# A nanobody against the helical surface of ribosomal protein eL8

The surface covered by the binder is largely helical, formed by a stretch near the N-terminus of the target and another near its C-terminus. It mixes aliphatic side chains with polar and charged ones. The target is the large ribosomal subunit protein eL8 from Nitrososphaerota, possibly represented by just one domain, and the binder is a nanobody (VHH). All structures and changes in binding described here are computational predictions rather than experimental observations.

Target sequence: MGKAYYIKFETPPDLVSPILEALRVAATSGKVKKGTNEVTKAIERGSSKLIIIAEDVEPPEVVAHLPLLCEEQGAAFAFVPTRQDIGKSLGIDVVTAAAAILDAGDAQHIVDQVITSIEKIKGGSSAQ

Starting nanobody: QVQLQESGGGLVQAGGSLRLSCAASEHLILIEAMGWFRQAPGKEREFVAAITWKGGDTYYADSVKGRFTISRDNAKRTQYLQMSSLKPEDTAVYYCAALLYVSGSFGSEEFDYWGQGTQVTVSS

The two are predicted to dock like this:
């Protein structure tokens, strides 16, 4: 019994707290979208800086299309352990399966470094 | 914006010593390793030394082993290169570099942030 099939790579544990901090800061000083439908739209429109997907989504089909869509569109994406972590970072009382940072605001330096690290983990230059 | 700031370069006699420092900006929060490269006129940039940030593991080019020592102070966000027994062939611009994800190599293409460089000149 391993991770869900949509989890395309292991996000280093040391990146989880910075990713969630970036989301929290962007929610107050930048622009974010929450929920699978809004995140899907952001990816398709090419307006996202970083897509954040929870690893504990059930059923996994709710978000399984997001990593594939990100790869098709060249959008950067990362995984965090729980929907609760994403909801908490957004300042809301509900769990959230996925979020998109559109404008990082005061978190731009965090987002840039996270993307650089993730691109190396994936072993390529698939994100622009 | 300057993310890595070198200091400590200068002119020194052969056989002498020099200590380079490089401070990383508070904005560089994901550093996994730092290092030094050097470039002499007409030559390609070459690796000198690297240190992992968490474990403090050190790596050196063969040409500097036993003469140069790399160290870091995580609290000050600074790495140091102590250079001893300097030779005229050590003359170069020395560049501080930082790497956000260690993948098993320290080639120049793996480093994500670079300083502007500091000149080290070793006279005979």
């Amino acid at each position: 019994m391993g991770k869900a099939y949509y989890i395309k790579f292991e996000t280093p544990p040391d990146l989880v707290s910075p990713i969630l901090e970036a989301l929290r800061v962007a929610a107050t000083s930048g622009k974010v979208k929450k929920g699978t439908n809004e995140v899907t739209k952001a990816i398709e429109r090419g307006s996202s800086k970083l897509i954040i997907i929870a690893e504990d989504v059930e059923p996994p089909e709710v978000v399984a299309h997001l990593p594939l869509l990100c790869e098709e569109q060249g959008a950067a994406f990362a995984f965090v352990p729980t929907r609760q972590d994403i909801g908490k970072s957004l300042g809301i009382d509900v769990v959230t399966a996925a979020a998109a940072i559109l404008d990082a605001g005061d978190a731009q330096h965090i987002v840039d470094q996270v993307i650089t690290s993730i691109e190396k983990i994936k072993g390529g230059s698939s994100a622009q | 914006q300057v993310q890595l700031q070198e200091s400590g370069g200068g002119l020194v006699q052969a056989g002498g010593s020099l200590r380079l420092s490089c401070a990383a900006s508070e904005h560089l929060i994901l550093i996994e390793a730092m290092g030094w490269f050097r470039q002499a006129p007409g030559k390609e940039r070459e690796f000198v030394a690297a240190i992992t940030w968490k474990g403090g593991d050190t790596y050196y080019a063969d040409s500097v082993k036993g003469r140069f020592t790399i160290s870091r102070d995580n609290a000050k966000r600074t790495q140091y290169l102590q250079m001893s027994s300097l030779k005229p062939e050590d003359t170069a611009v020395y560049y501080c570099a930082a790497l956000l994800y260690v993948s098993g190599s320290f080639g120049s293409e793996e480093f994500d942030y670079w300083g502007q460089g500091t000149q080290v000149t070793v006279s005979s």

Residues are numbered sequentially along each chain, without an antibody numbering scheme. In the starting design, the binder's CDR1 loop meets target L15, P18 and the segment from H109 to V114, while CDR3 lies along target Q113 to I121. Each variant is made from, and compared with, the best design so far, called the incumbent.

## CDR3 and the target's K120

The first replacement, L99Y in CDR3, decreases predicted affinity. Binder L99 only grazes target K120, and the tyrosine variant cannot be placed on the target with confidence. So slight a contact does not explain the loss, although an aromatic ring may be harder to accommodate within the loop. The starting design remains the incumbent.

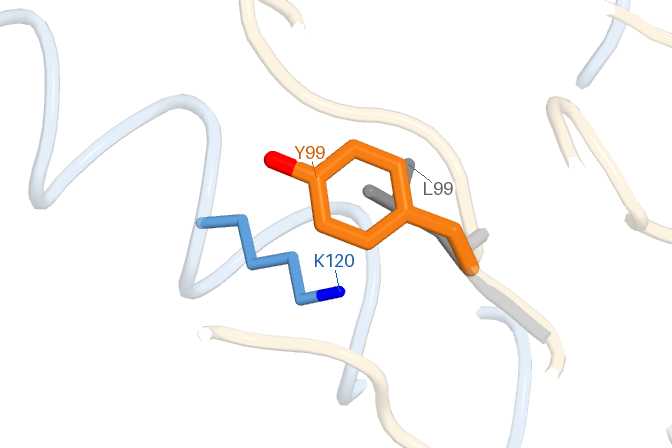
L99Y beside target K120, with the old side chain in gray, the new one in orange and the target in blue. Each close-up shows one of several predicted models, with close polar atoms joined by dashes; some don't hold up in repeat predictions, and the text doesn't count them.

With D112T, also in CDR3, predicted binding is much weaker. The binder's aspartate forms a salt bridge with target K120, which neutral threonine cannot reproduce. The variant has no reliable pose, suggesting that this charge pair helps to locate the loop, and D112 stays.

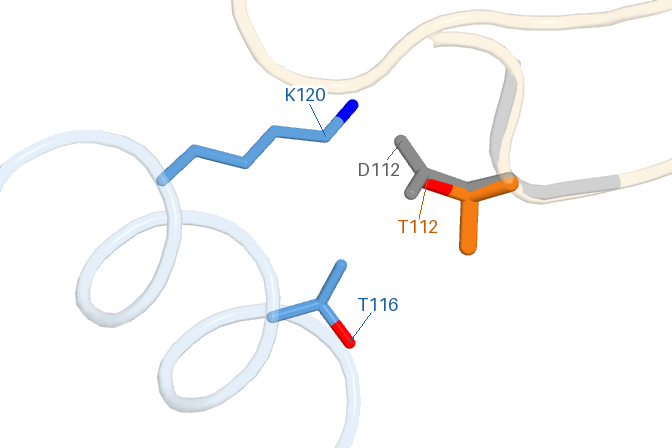
D112T, superimposed on the incumbent's pose, with target T116 and K120.

The variant L28N+Y101R is a far poorer predicted binder. In the incumbent, L28 of CDR1 brushes target Q113, and Y101 of CDR3 packs against target K120 and I121. Both replacements make their positions more polar, but they arrive together and leave the binding mode uncertain, so the loss cannot be assigned to either. Neither is kept.

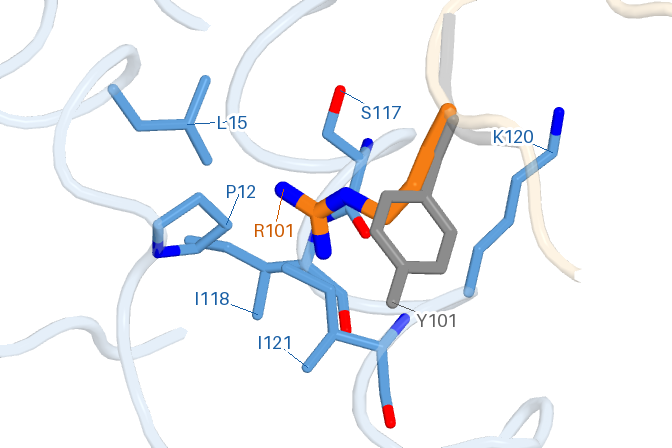
Y101R, overlaid on the incumbent's pose, among target P12, L15, S117, I118, K120 and I121.

## The loops on either side of the target's Q113

In CDR1, I29D is computed to be strongly unfavorable. Binder I29 rests against target I110 and makes a backbone hydrogen bond with target Q113. Aspartate brings a charge to this hydrophobic contact, probably at a high cost in desolvation, and no dependable complex emerges. Isoleucine is retained.

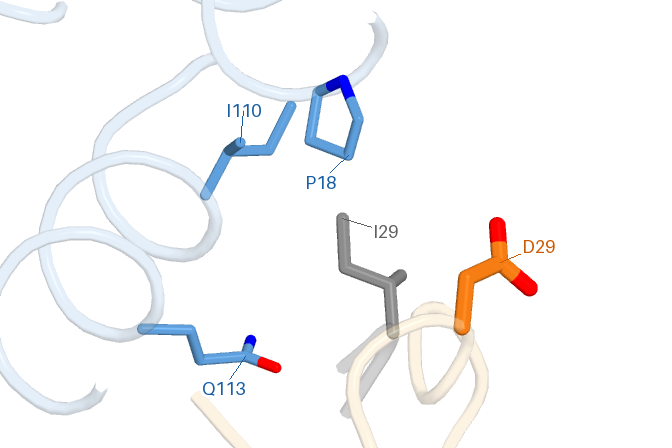
I29D, placed on the incumbent's pose, near target P18, I110 and Q113.

Predicted affinity is essentially unchanged by E110T in CDR3. Glutamate and threonine both leave the binder with a backbone hydrogen bond to target K120. The contact therefore appears not to need the length or negative charge of this side chain. With nothing gained, the incumbent keeps E110.

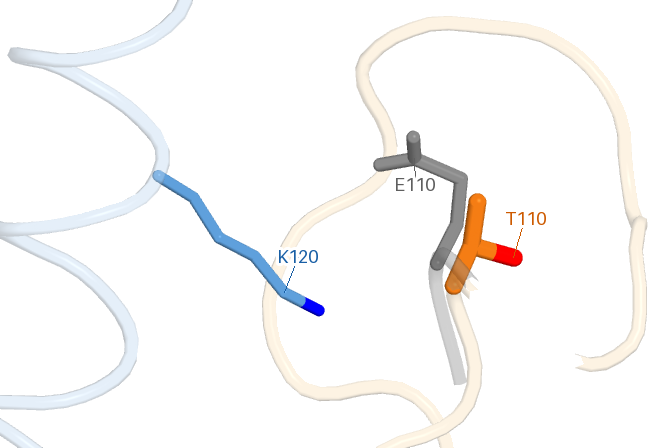
E110T next to target K120.

Combining L30Q+E110W gives a variant predicted to bind far worse, and it is discarded. Binder L30 packs against target L15, P18, Q113 and V114, with a backbone hydrogen bond to Q113. Polar glutamine seems ill suited to this mostly hydrophobic patch. However, the pose is unresolved, and the bulky tryptophan near target K120 could also contribute.

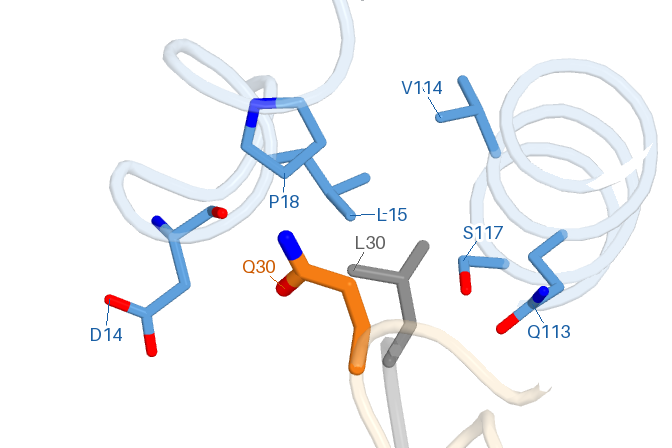
L30Q, superimposed on the incumbent's pose, with target D14, L15, P18, Q113, V114 and S117.

The CDR1 replacement H27Q increases predicted affinity. Like histidine, glutamine lies against target H109 and preserves the backbone hydrogen bond with target Q113. Elsewhere, binder Y113 comes to pack on target Q113, while binder L30 loses touch with target V114. The flexible amide may allow the loops to settle slightly differently, though the local contacts alone do not explain the gain. This variant becomes the incumbent.

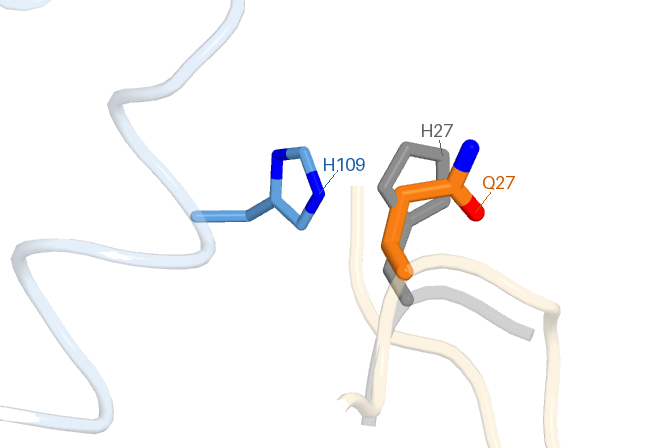
H27Q alongside target H109.

## Packing along the C-terminal helix

For L99T+D112Q, predicted binding is much weaker, and the incumbent stands. Binder L99 still makes only marginal contact with target K120, whereas D112 packs on target T116 and pairs with the charge of K120. Glutamine can form hydrogen bonds but no salt bridge. The lack of a credible pose echoes D112T, although threonine at position 99 may share responsibility.

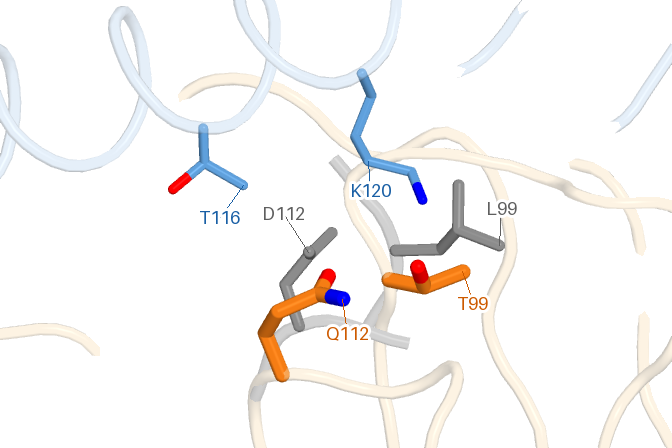
L99T and D112Q with target T116 and K120.

The variant I29Y is a much poorer predicted binder. In this incumbent, binder I29 leans on target P18 and retains its backbone hydrogen bond with target Q113. Tyrosine offers hydrophobic surface, but its long, flat ring may not fit a space occupied by a compact, branched side chain. Its placement remains uncertain, and it is not adopted.

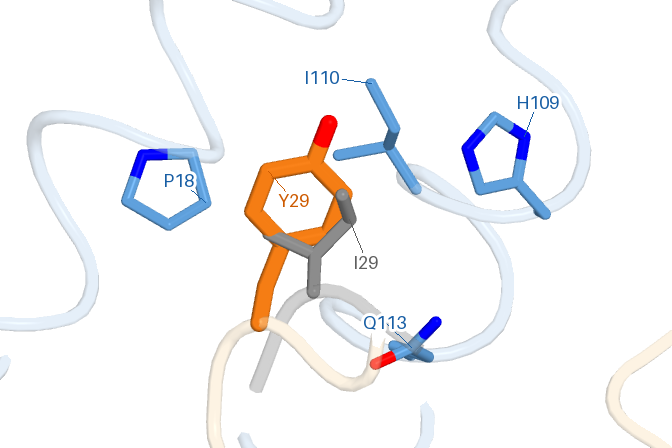
I29Y near target P18, H109, I110 and Q113.

Repeated on the Q27 background, I29D again sharply decreases predicted affinity. The carboxylate replaces the side chain that packs on target P18, and the complex again lacks a trustworthy pose. Taken with the tyrosine result, this suggests that both shape and nonpolar character matter, and I29 stays.

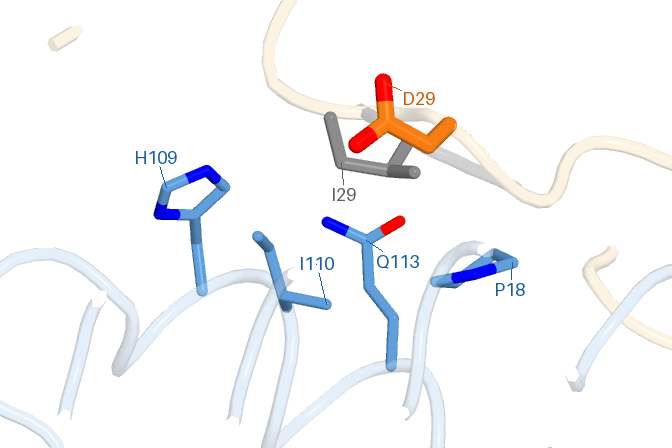
I29D with target P18, H109, I110 and Q113.

The CDR3 pair L100V+V102L is computed to be favorable. Binder V100 keeps the leucine's packing on target Q113 and T116 and adds S117, which binder Y101 now also touches. Position 102 has no persistent target contact with either side chain. The shorter valine may let the loop sit closer to the helix, but an indirect effect of L102 cannot be excluded. Both replacements are carried forward.

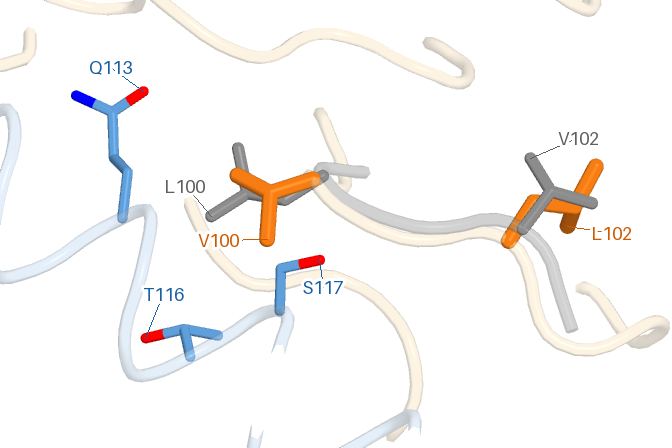
L100V and V102L, with target Q113, T116 and S117.

With Q27H+L30E, the binder is predicted to bind far worse. The variant restores histidine beside target H109 and puts a carboxylate where binder L30 packs on target L15, P18 and Q113. No pose is well supported. Because the starting design accommodates H27, the charge at position 30 is the likelier cause, though it is not tested alone. The incumbent is unchanged.

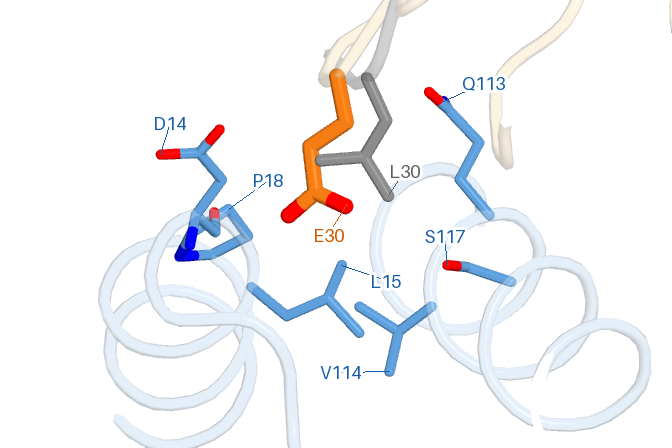
L30E, overlaid on the incumbent's pose, among target D14, L15, P18, Q113, V114 and S117.

## Positions 100 and 101 and the surface around the target's S117

Predicted affinity decreases steeply with Y101W+D112Y, and the pair is set aside. Binder Y101 lies against target S117, K120 and I121, and D112 supplies the salt bridge to K120. The variant enlarges one ring and exchanges the acid for another ring, leaving its position on the target in doubt. Loss of the charge pair could suffice, so tryptophan cannot be judged separately.

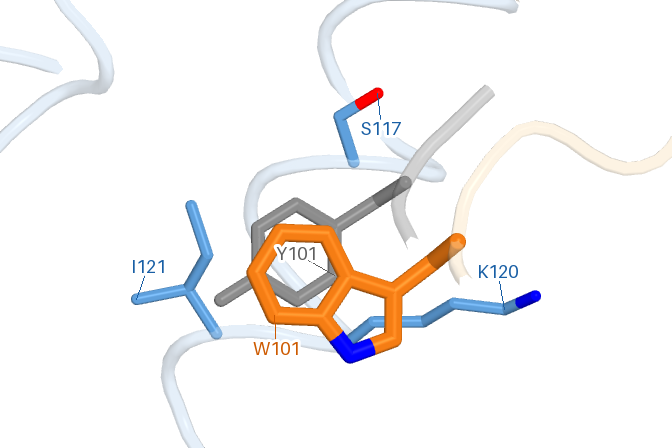
Y101W beside target S117, K120 and I121.

The double reversion Q27H+V100L is computed to be strongly unfavorable. Binder H27 makes the same contacts as Q27, but L100 packs on target Q113 and T116 without valine's contact to S117. Binder Y113 also leaves target Q113, while binder I29 regains target I110. Only V102L now distinguishes the variant from the starting design, so that replacement alone appears unable to sustain the earlier gains. Q27 and V100 are retained.

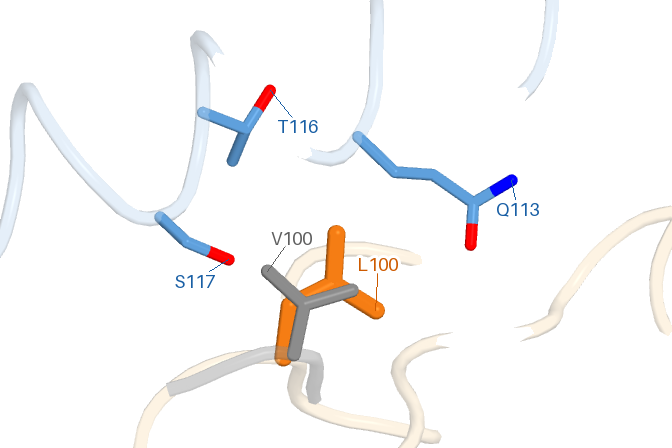
V100L with target Q113, T116 and S117.

For L99I+Y101R, predicted binding is stronger, making this variant the incumbent. Binder I99, like leucine, scarcely reaches target K120. R101 gives up the tyrosine's contact with target I121 but packs on P12, S117 and K120. It also forms a salt bridge with target D14, a hydrogen bond with S117 and a backbone hydrogen bond with K120.

There are apparent costs: binder K54 loses its own salt bridge with target D14, binder E32 comes near that like charge, and binder L30 leaves target P18. Arginine's long stem and charged tip plausibly outweigh these, although its effect is not separated from that of I99. The earlier loss with L28N+Y101R may thus reflect N28 or the different loop background.

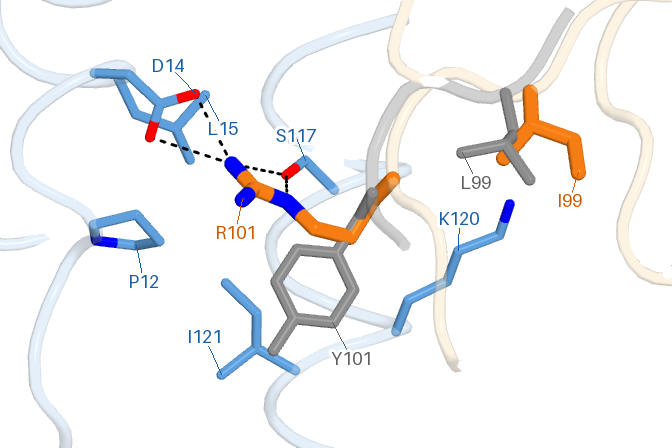
L99I and Y101R among target P12, D14, L15, S117, K120 and I121.

The variant Q27H+R101W is a far poorer predicted binder and is not kept. Histidine returns to the position facing target H109, and tryptophan removes the charged group that engages target D14 and S117. The complex cannot be modelled confidently. Losing those polar interactions is a reasonable explanation, but the reversion at position 27 probably contributes as well.

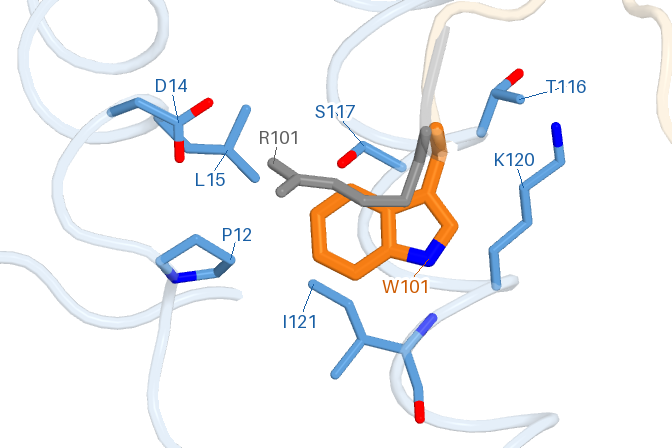
R101W, superimposed on the incumbent's pose, with target P12, D14, L15, T116, S117, K120 and I121.

## The interface as a whole

The best design overall carries H27Q+L99I+L100V+Y101R+V102L. It is predicted to bind far better than the starting nanobody, and its interface is modelled with confidence.

Final nanobody: QVQLQESGGGLVQAGGSLRLSCAASEQLILIEAMGWFRQAPGKEREFVAAITWKGGDTYYADSVKGRFTISRDNAKRTQYLQMSSLKPEDTAVYYCAAIVRLSGSFGSEEFDYWGQGTQVTVSS

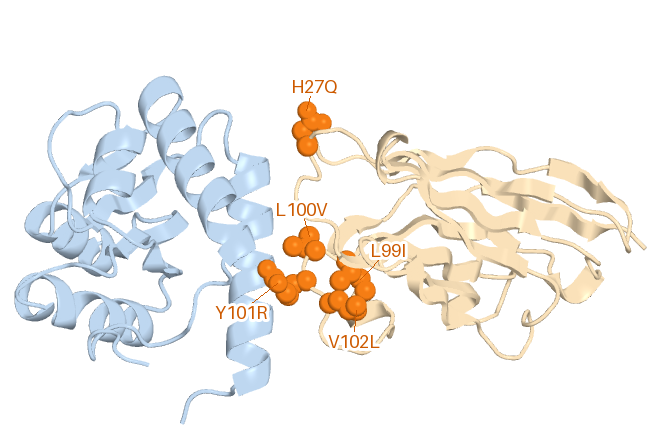
The complete final complex, with the target in pale blue, the binder in pale orange and side chains that differ from the start as orange spheres.

In CDR1, the predictions favor glutamine over histidine at position 27, against target H109, and aliphatic side chains at 29 and 30, against target I110 and L15. These positions also make backbone hydrogen bonds with target Q113, on which binder Y113 packs.

In CDR3, they favor a compact valine at 100 against target Q113 and S117, together with complementary charges: binder R101 for target D14 and binder D112 for target K120. The support for V100 and R101 comes from paired replacements, made with L102 and I99 respectively. Binder position 110 accepts either glutamate or threonine.

The predictions argue against removing the acid at binder position 112, putting aspartate or tyrosine at 29, or putting tyrosine at 99. Less directly, because other replacements accompany them, they also discourage polar or acidic side chains at 30 and tryptophan at 101.